# Designing a minibinder for an Lrp/AsnC family transcriptional regulator from Pseudomonadota

Target sequence: MDKIDARILSELQSDGRITWSKLAERIFLSASACQRRVESLVAQGVIRNFTVNLDEAALGHNVTAFVAVSVDRQNTASAEEFRRWVRGHPRVQACHTLTGTVDFMLQVVAADLGSLGSFLEAELLNLPAVKDVSTSIVLNEVKARHTMVADGW

Starting binder: SDERYRKVRFADAFDLLEELMKEGNIAFATIRARKLKENTIEVEAEFVSTDGIVRYFNLVVVRR

Structure prediction before any mutation:
């Protein structure tokens, strides 16, 4: 990946709907050269996909929570069931395994606190693998997920 | 099943937090559940207001 590719990535992170002609104008390449470089970045997996960012509240998701989960590792079938459930659940926006005292961190959305509590009680806590659930409610989004620096830092 | 008489539930902690947020500014809130034996859950909640008042709850709820 060279400096031209880094500039392309910066432009795409600002405007993912930028046309080839506008990108070419900003990068000082032909439209076909820009297209080939972007296709190469996709093929390499540097560009994972093209998506949209949505306003959660506009969709009725008024609460976001980070849910730390500890699981019983003795039963591998239950642990795999948990992972499958997480991957398939539309209200779980993200899930990471962590070092430390908890096993998973889930990012969960819900319409309100009452529905969040019901979801945790009726669904998450009912999973056989789940031993411990600790929920922290997002009060303010101080910084949204943002553009990545392509030149190292 | 015996919904005529209300029991304290894990989800009730979230309803309480919602009420507290309406009446005052919450600066910090956590709600924890740990499954114990015989369908019991230990629930621990800590709510801290912006003026530093702490509300702490630790109780055992029988459900699973």
């Amino acid at each position: 990946m060279d400096k031209i590719d880094a500039r392309i990535l910066s432009e795409l992170q600002s405007d993912g709907r930028i046309t080839w002609s506008k990108l070419a104008e900003r990068i000082f390449l032909s439209a076909s050269a820009c297209q080939r470089r972007v296709e190469s970045l996709v093929a390499q997996g540097v560009i994972r996909n093209f998506t949209v960012n949505l306003d959660e509240a506009a969709l009725g998701h008024n609460v976001t929570a980070f849910v730390a989960v500890s699981v019983d590792r003795q039963n591998t079938a239950s642990a795999e069931e948990f992972r499958r459930w997480v991957r398939g659940h539309p209200r779980v926006q993200a899930c990471h395994t962590l070092t430390g005292t908890v096993d998973f961190m889930l990012q969960v959305v819900a319409a309100d606190l009452g529905s969040l509590g019901s979801f945790l009680e009726a669904e998450l806590l009912n999973l056989p693998a789940v031993k411990d659930v600790s929920t922290s409610i997002v009060l303010n989004e101080v910084k949204a997920r943002h553009t990545m620096v392509a030149d190292g830092w | 099943s015996d919904e005529r008489y209300r029991k304290v539930r894990f989800a009730d902690a979230f309803d309480l937090l919602e009420e507290l947020m309406k009446e005052g500014n919450i600066a910090f809130a956590t709600i924890r559940a740990r499954k114990l034996k015989e369908n019991t859950i230990e629930v621990e909640a800590e709510f801290v207001s912006t003026d530093g008042i702490v509300r702490y709850f630790n109780l055992v709820v029988v459900r699973r």

Every structure and outcome here is a computed prediction, not a laboratory measurement.

## Design 1: F10Y

**Problem.** The parent sequence, meaning the best so far, is initially the starting binder. Its helix residue F10 rests against target L120, E121 and L125. Is predicted binding impaired by F10Y?

**Solution.** No, it is enhanced, and F10Y is carried forward. Y10 keeps all three contacts, and binder R9 gains a salt bridge with target E121. Tyrosine preserves the ring while adding a hydroxyl, which may suit this partly polar patch.

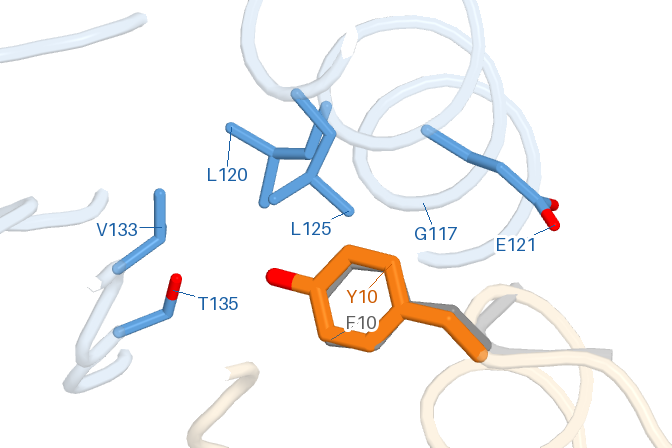
F10Y beside target L120, E121 and L125, with the old side chain gray, the new one orange and target residues blue. Here and below, any dashes link polar atoms that lie close in one sampled model; the text counts only contacts that most of the models share.

## Design 2: Y10I

**Problem.** Binder Y10 covers target L120, E121 and L125. Does modelled binding get worse or better with Y10I?

**Solution.** Much worse, most likely, so Y10 stays. The binder cannot be placed reliably. Since both phenylalanine and tyrosine fit, the site probably needs an aromatic ring's reach and flat face.

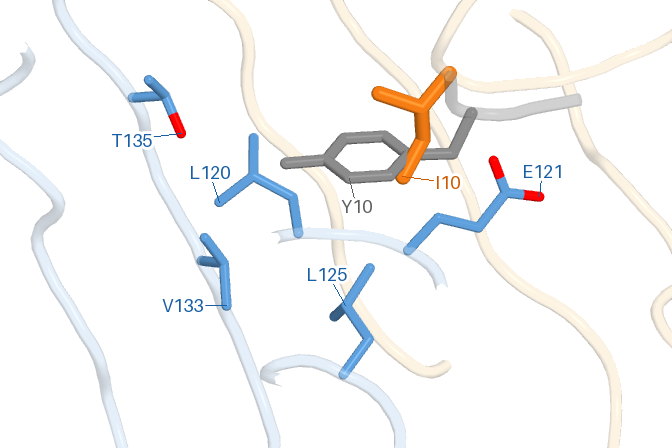
Y10I near target L120, E121 and L125.

## Design 3: T30E

**Problem.** T30, on the binder's first strand, only grazes target T135 and S136. Is T30E expected to keep, gain or lose binding?

**Solution.** It is expected to gain, and joins the parent sequence. E30 hydrogen-bonds to target S134, although a backbone hydrogen bond between binder A11 and target E121 disappears. Glutamate's extra length probably brings a good acceptor within reach of the serine.

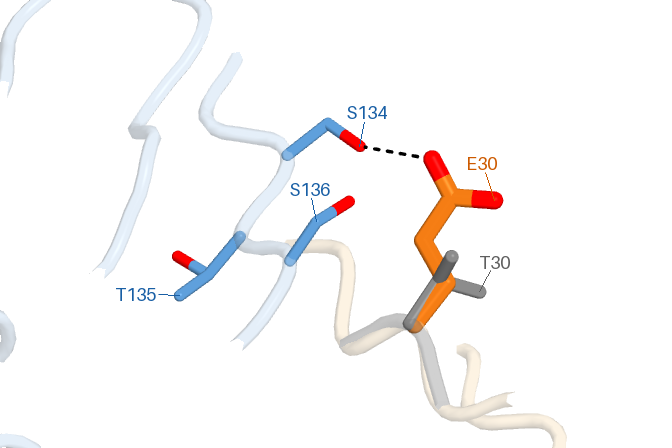
T30E beside target S134, T135 and S136.

## Design 4: F14L and R32F

**Problem.** Binder helix residue F14 nestles against target L116, G117, L120 and T135, while strand residue R32 lies against target S134. Would F14L with R32F make the binder better?

**Solution.** Probably not; it is predicted to be far worse, and both are dropped. No dependable complex emerges. Leucine may underfill the hydrophobic site, or phenylalanine may suit the polar strand poorly, but their effects cannot be separated.

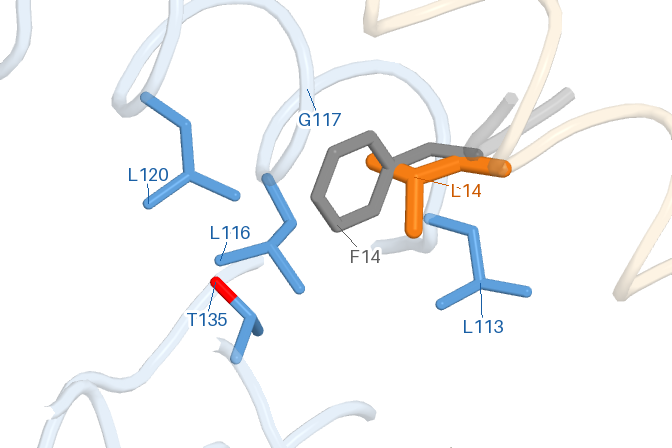
F14L among target L113, L116, G117, L120 and T135.

## Design 5: L17T

**Problem.** L17, in the binder's helix, touches target L113. What does L17T do to predicted affinity?

**Solution.** It reduces it sharply, so L17 stays. T17 still meets L113, and binder M21 gains contact with target L139, but the R9 salt bridge and binder A11's contact with target G117 vanish. Threonine, shorter, more polar and less comfortable in helices, probably covers L113 poorly.

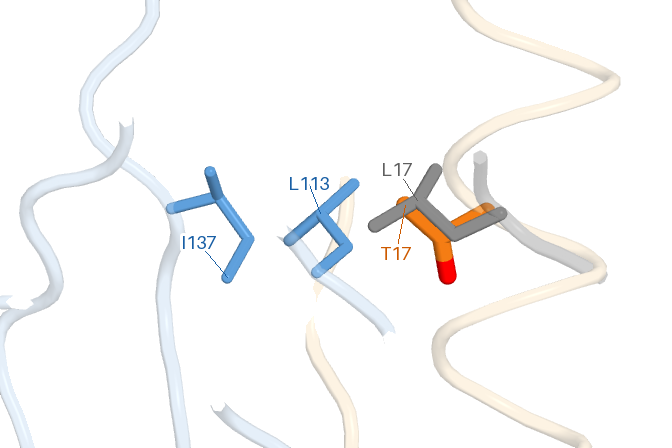
L17T near target L113 and I137.

## Design 6: M21Y

**Problem.** Further along the binder's helix, M21 just brushes target L113 and L139. Is predicted binding impaired by M21Y?

**Solution.** Yes, severely, and M21 is retained. Y21 makes fuller contact with both leucines, so the contacts do not explain the loss. A rigid ring may be harder to accommodate than flexible methionine.

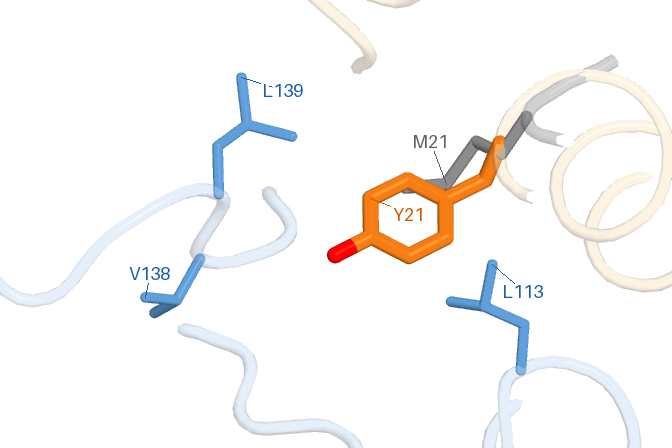
M21Y near target L113, V138 and L139.

## Design 7: I31L

**Problem.** Binder strand residue I31 pairs with target T135 through a backbone hydrogen bond. Does modelled binding get worse or better with I31L?

**Solution.** Far worse, most likely, so I31 stays. The pairing survives, and binder Y10 and A11 gain hydrogen bonds to target T135 and E121 respectively, but the R9 salt bridge breaks. Isoleucine's branching next to the backbone favors strands and may hold this one in shape.

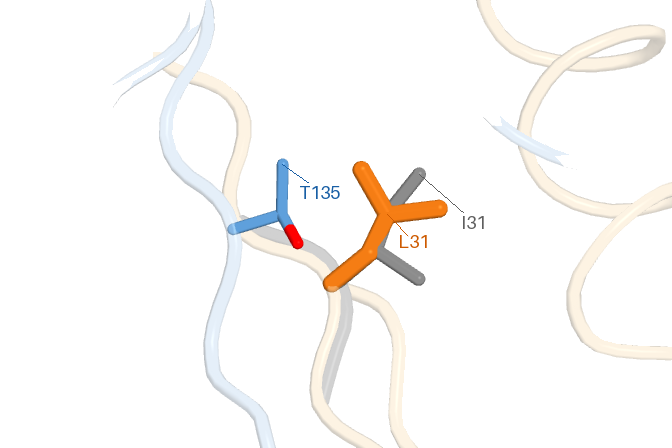
I31L beside target T135.

## Design 8: A29L

**Problem.** Binder strand residue A29 lightly touches target T135, S136 and I137. Is A29L expected to keep, gain or lose binding?

**Solution.** It is expected to lose heavily and is discarded. The binder's placement becomes uncertain, perhaps because a space that suits a methyl group cannot hold leucine.

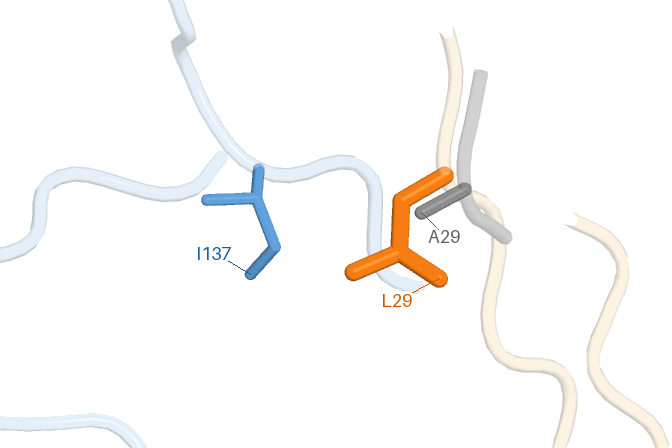
A29L near target I137.

## Design 9: I26E

**Problem.** I26, in a binder loop, has only glancing contact with target L139. Would I26E make the binder better?

**Solution.** Probably not; the prediction is far worse, and I26 remains. No convincing complex forms. So faint a contact explains little, though a charge might disturb the binder's own hydrophobic packing.

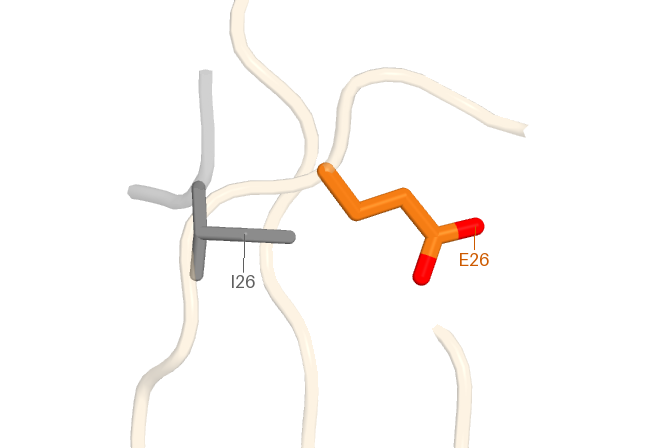
I26E, with no target residue close enough to be drawn.

## Design 10: A33V

**Problem.** Binder strand residue A33 sits against target L125 and pairs backbones with target V133. What does A33V do to predicted affinity?

**Solution.** It lowers it greatly, so A33 stays. The binder no longer docks reliably. Even two extra methyl groups may crowd L125 and push the paired strands apart.

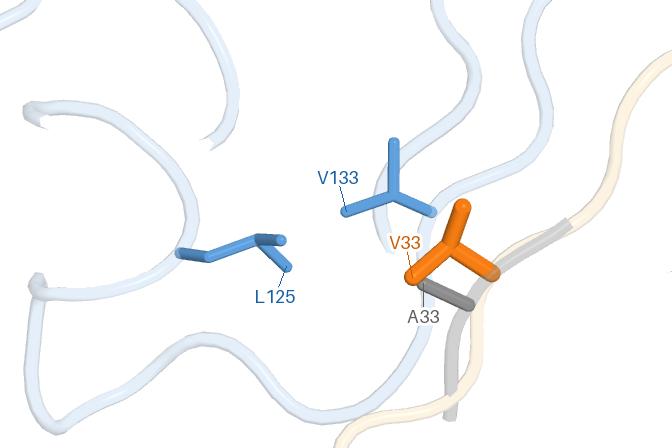
A33V beside target L125 and V133.

## Design 11: I31F

**Problem.** Binder I31 shares a backbone hydrogen bond with target T135. Is predicted binding impaired by I31F?

**Solution.** Yes, badly, and the substitution is rejected. No trustworthy arrangement is found. Together with I31L, this suggests that isoleucine's shape matters beyond its hydrophobicity.

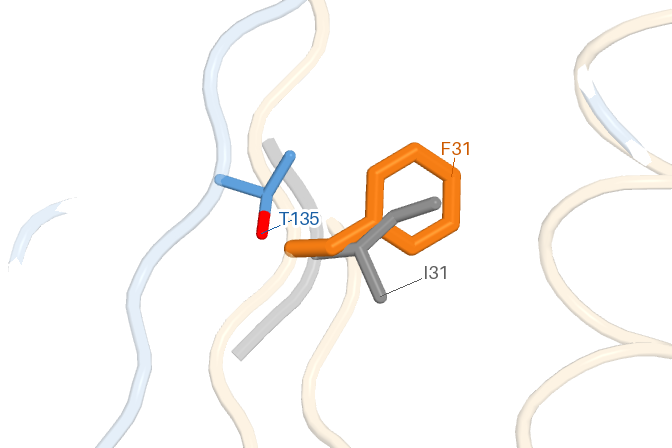
I31F beside target T135.

## Design 12: R32V and R34E

**Problem.** On the binder's strand, R32 contacts target S134 and R34 contacts target D132. Does modelled binding get worse or better with R32V plus R34E?

**Solution.** Much worse, most likely, so both arginines stay. Both contacts persist, but E34 puts a negative charge beside D132, and the R9 salt bridge is lost. Repulsion is a plausible cause, although R32V may also contribute.

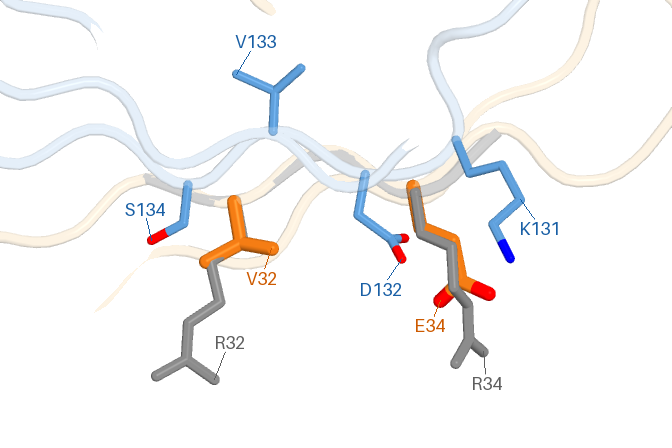
R32V and R34E along target K131, D132, V133 and S134.

## Design 13: A29G

**Problem.** Binder A29 skims target T135, S136 and I137. Is A29G expected to keep, gain or lose binding?

**Solution.** A large loss is expected, and A29 is kept. G29 retains those faint contacts, but the R9 salt bridge disappears. Glycine may loosen the strand; given A29L, alanine seems to balance compactness with stiffness.

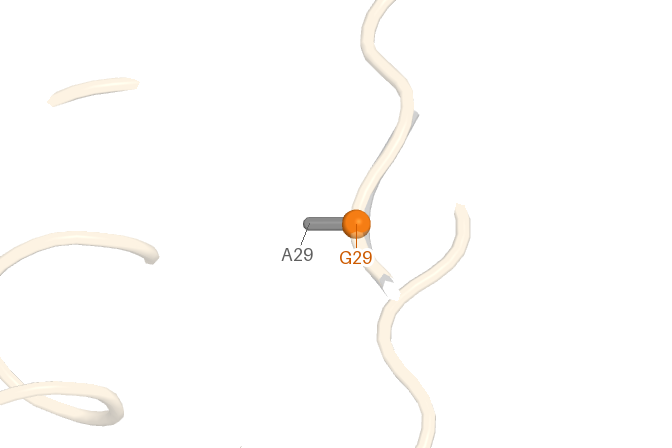
A29G, with no target residue near enough to appear.

## Design 14: R63L and R64Q

**Problem.** In the binder's tail, R63 touches target L125 and hydrogen-bonds to target N126 and the E121 backbone. R64 has no lasting target contact. Would R63L with R64Q make the binder better?

**Solution.** Probably, yes; it is predicted to improve, and both enter the parent sequence. L63 gives up the hydrogen bonds and lies against L125 and N126. Q64 meets E121, which also gains a backbone hydrogen bond with binder Y10. Closer packing may outweigh the lost bonds, but neither substitution can be credited alone.

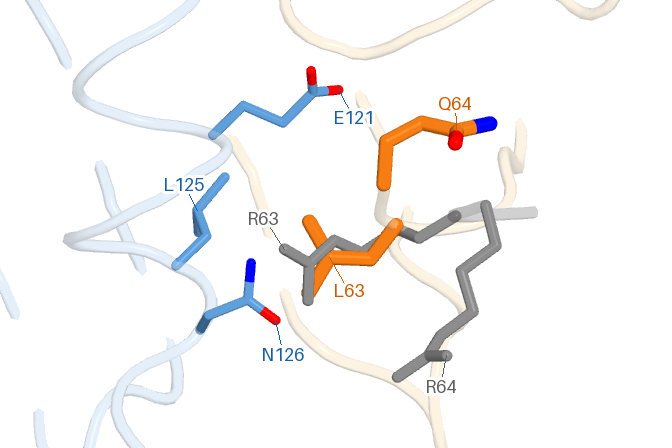
R63L and R64Q near target E121, L125 and N126.

## Design 15: A33E and L63E

**Problem.** Binder A33 touches target L125 and pairs with target V133, while binder L63 rests on target L125 and N126. What do A33E and L63E together do to predicted affinity?

**Solution.** They cut it steeply, and neither is kept. The bound position becomes unreliable. Both put charge beside hydrophobic L125, and A33V already suggests little room at position 33, but either could be responsible.

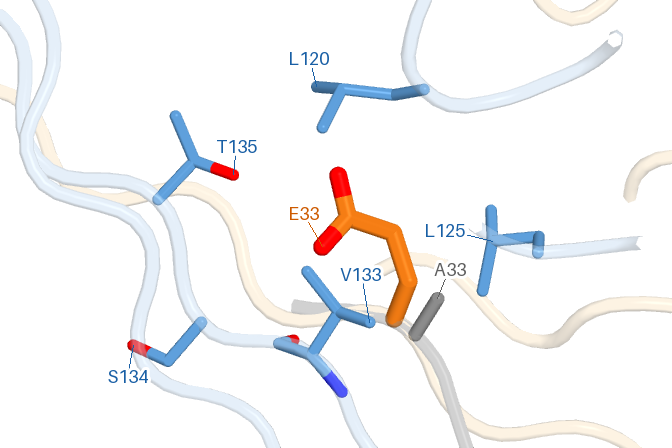
A33E among target L120, L125, V133, S134 and T135.

## Design 16: R32K

**Problem.** Binder R32 lies along target S134. Is predicted binding impaired by R32K?

**Solution.** No, it is roughly preserved, and without a gain the parent sequence stands. K32 keeps the contact, suggesting that either long, positive side chain serves.

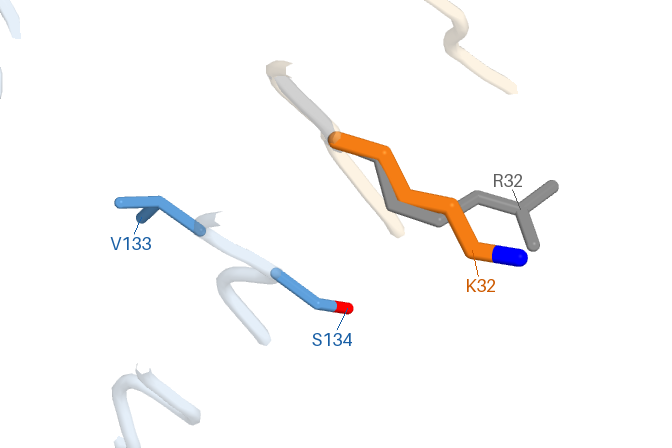
R32K beside target V133 and S134.

## Design 17: R9K

**Problem.** R9, in the loop before the binder's helix, forms a salt bridge with target E121. Does modelled binding get worse or better with R9K?

**Solution.** Most likely neither, so R9 stays. K9 only grazes E121, which loses its backbone hydrogen bond with binder Y10 and gains ones with binder A11 and Q64. These may compensate, or the salt bridge may matter little, so its loss in earlier designs need not explain their decline.

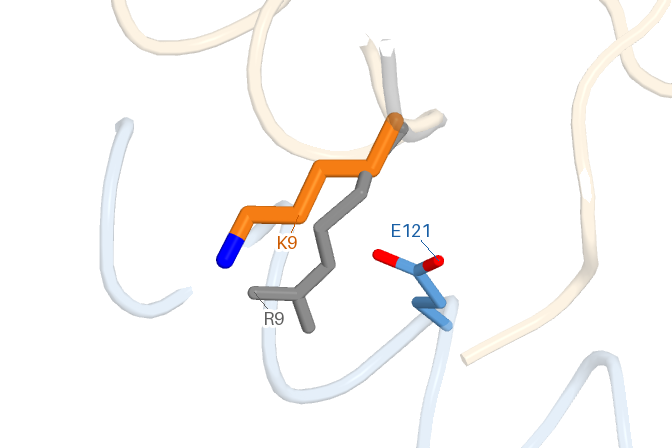
R9K near target E121.

## What this target wants from a binder

The best overall is design 14, carrying F10Y, T30E, R63L and R64Q. It is predicted to bind far better than the starting binder, with a confidently modelled interface.

Final sequence: SDERYRKVRYADAFDLLEELMKEGNIAFAEIRARKLKENTIEVEAEFVSTDGIVRYFNLVVVLQ

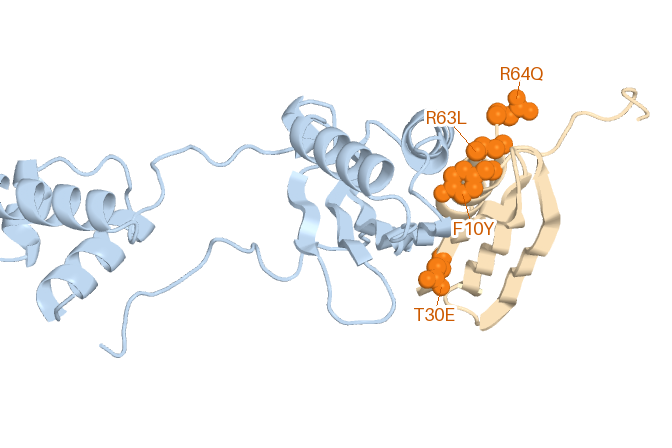
The whole final complex, with the target pale blue, the binder pale orange and side chains that differ from the start as orange spheres.

The predictions favor a binder helix that covers the target's hydrophobic surface from L113 to L125. It does best with an aromatic at 10, preferably tyrosine, and leucine at 17 and methionine at 21. Phenylalanine at 14 is worth keeping, though it is only changed alongside another residue.

They also favor a strand whose backbone pairs with target T135, V133 and K131 through binder I31, A33 and K35, with the K35 side chain bonding to the backbone of target L125, L127 and V130. This strand prefers alanine at 29 and 33, isoleucine at 31, glutamate at 30 to reach target S134, and a positive residue at 32. Arginine at 34 complements target D132. Outside the helix and strand, L63 with Q64 suits the tail, and position 9 accepts arginine or lysine.

The predictions argue against extra bulk at 21, 29, 31 or 33, glycine at 29, leucine at 31, isoleucine at 10, threonine at 17 and glutamate at 26. Less certainly, because the evidence comes from paired substitutions, they discourage negative charge beside target D132 or L125.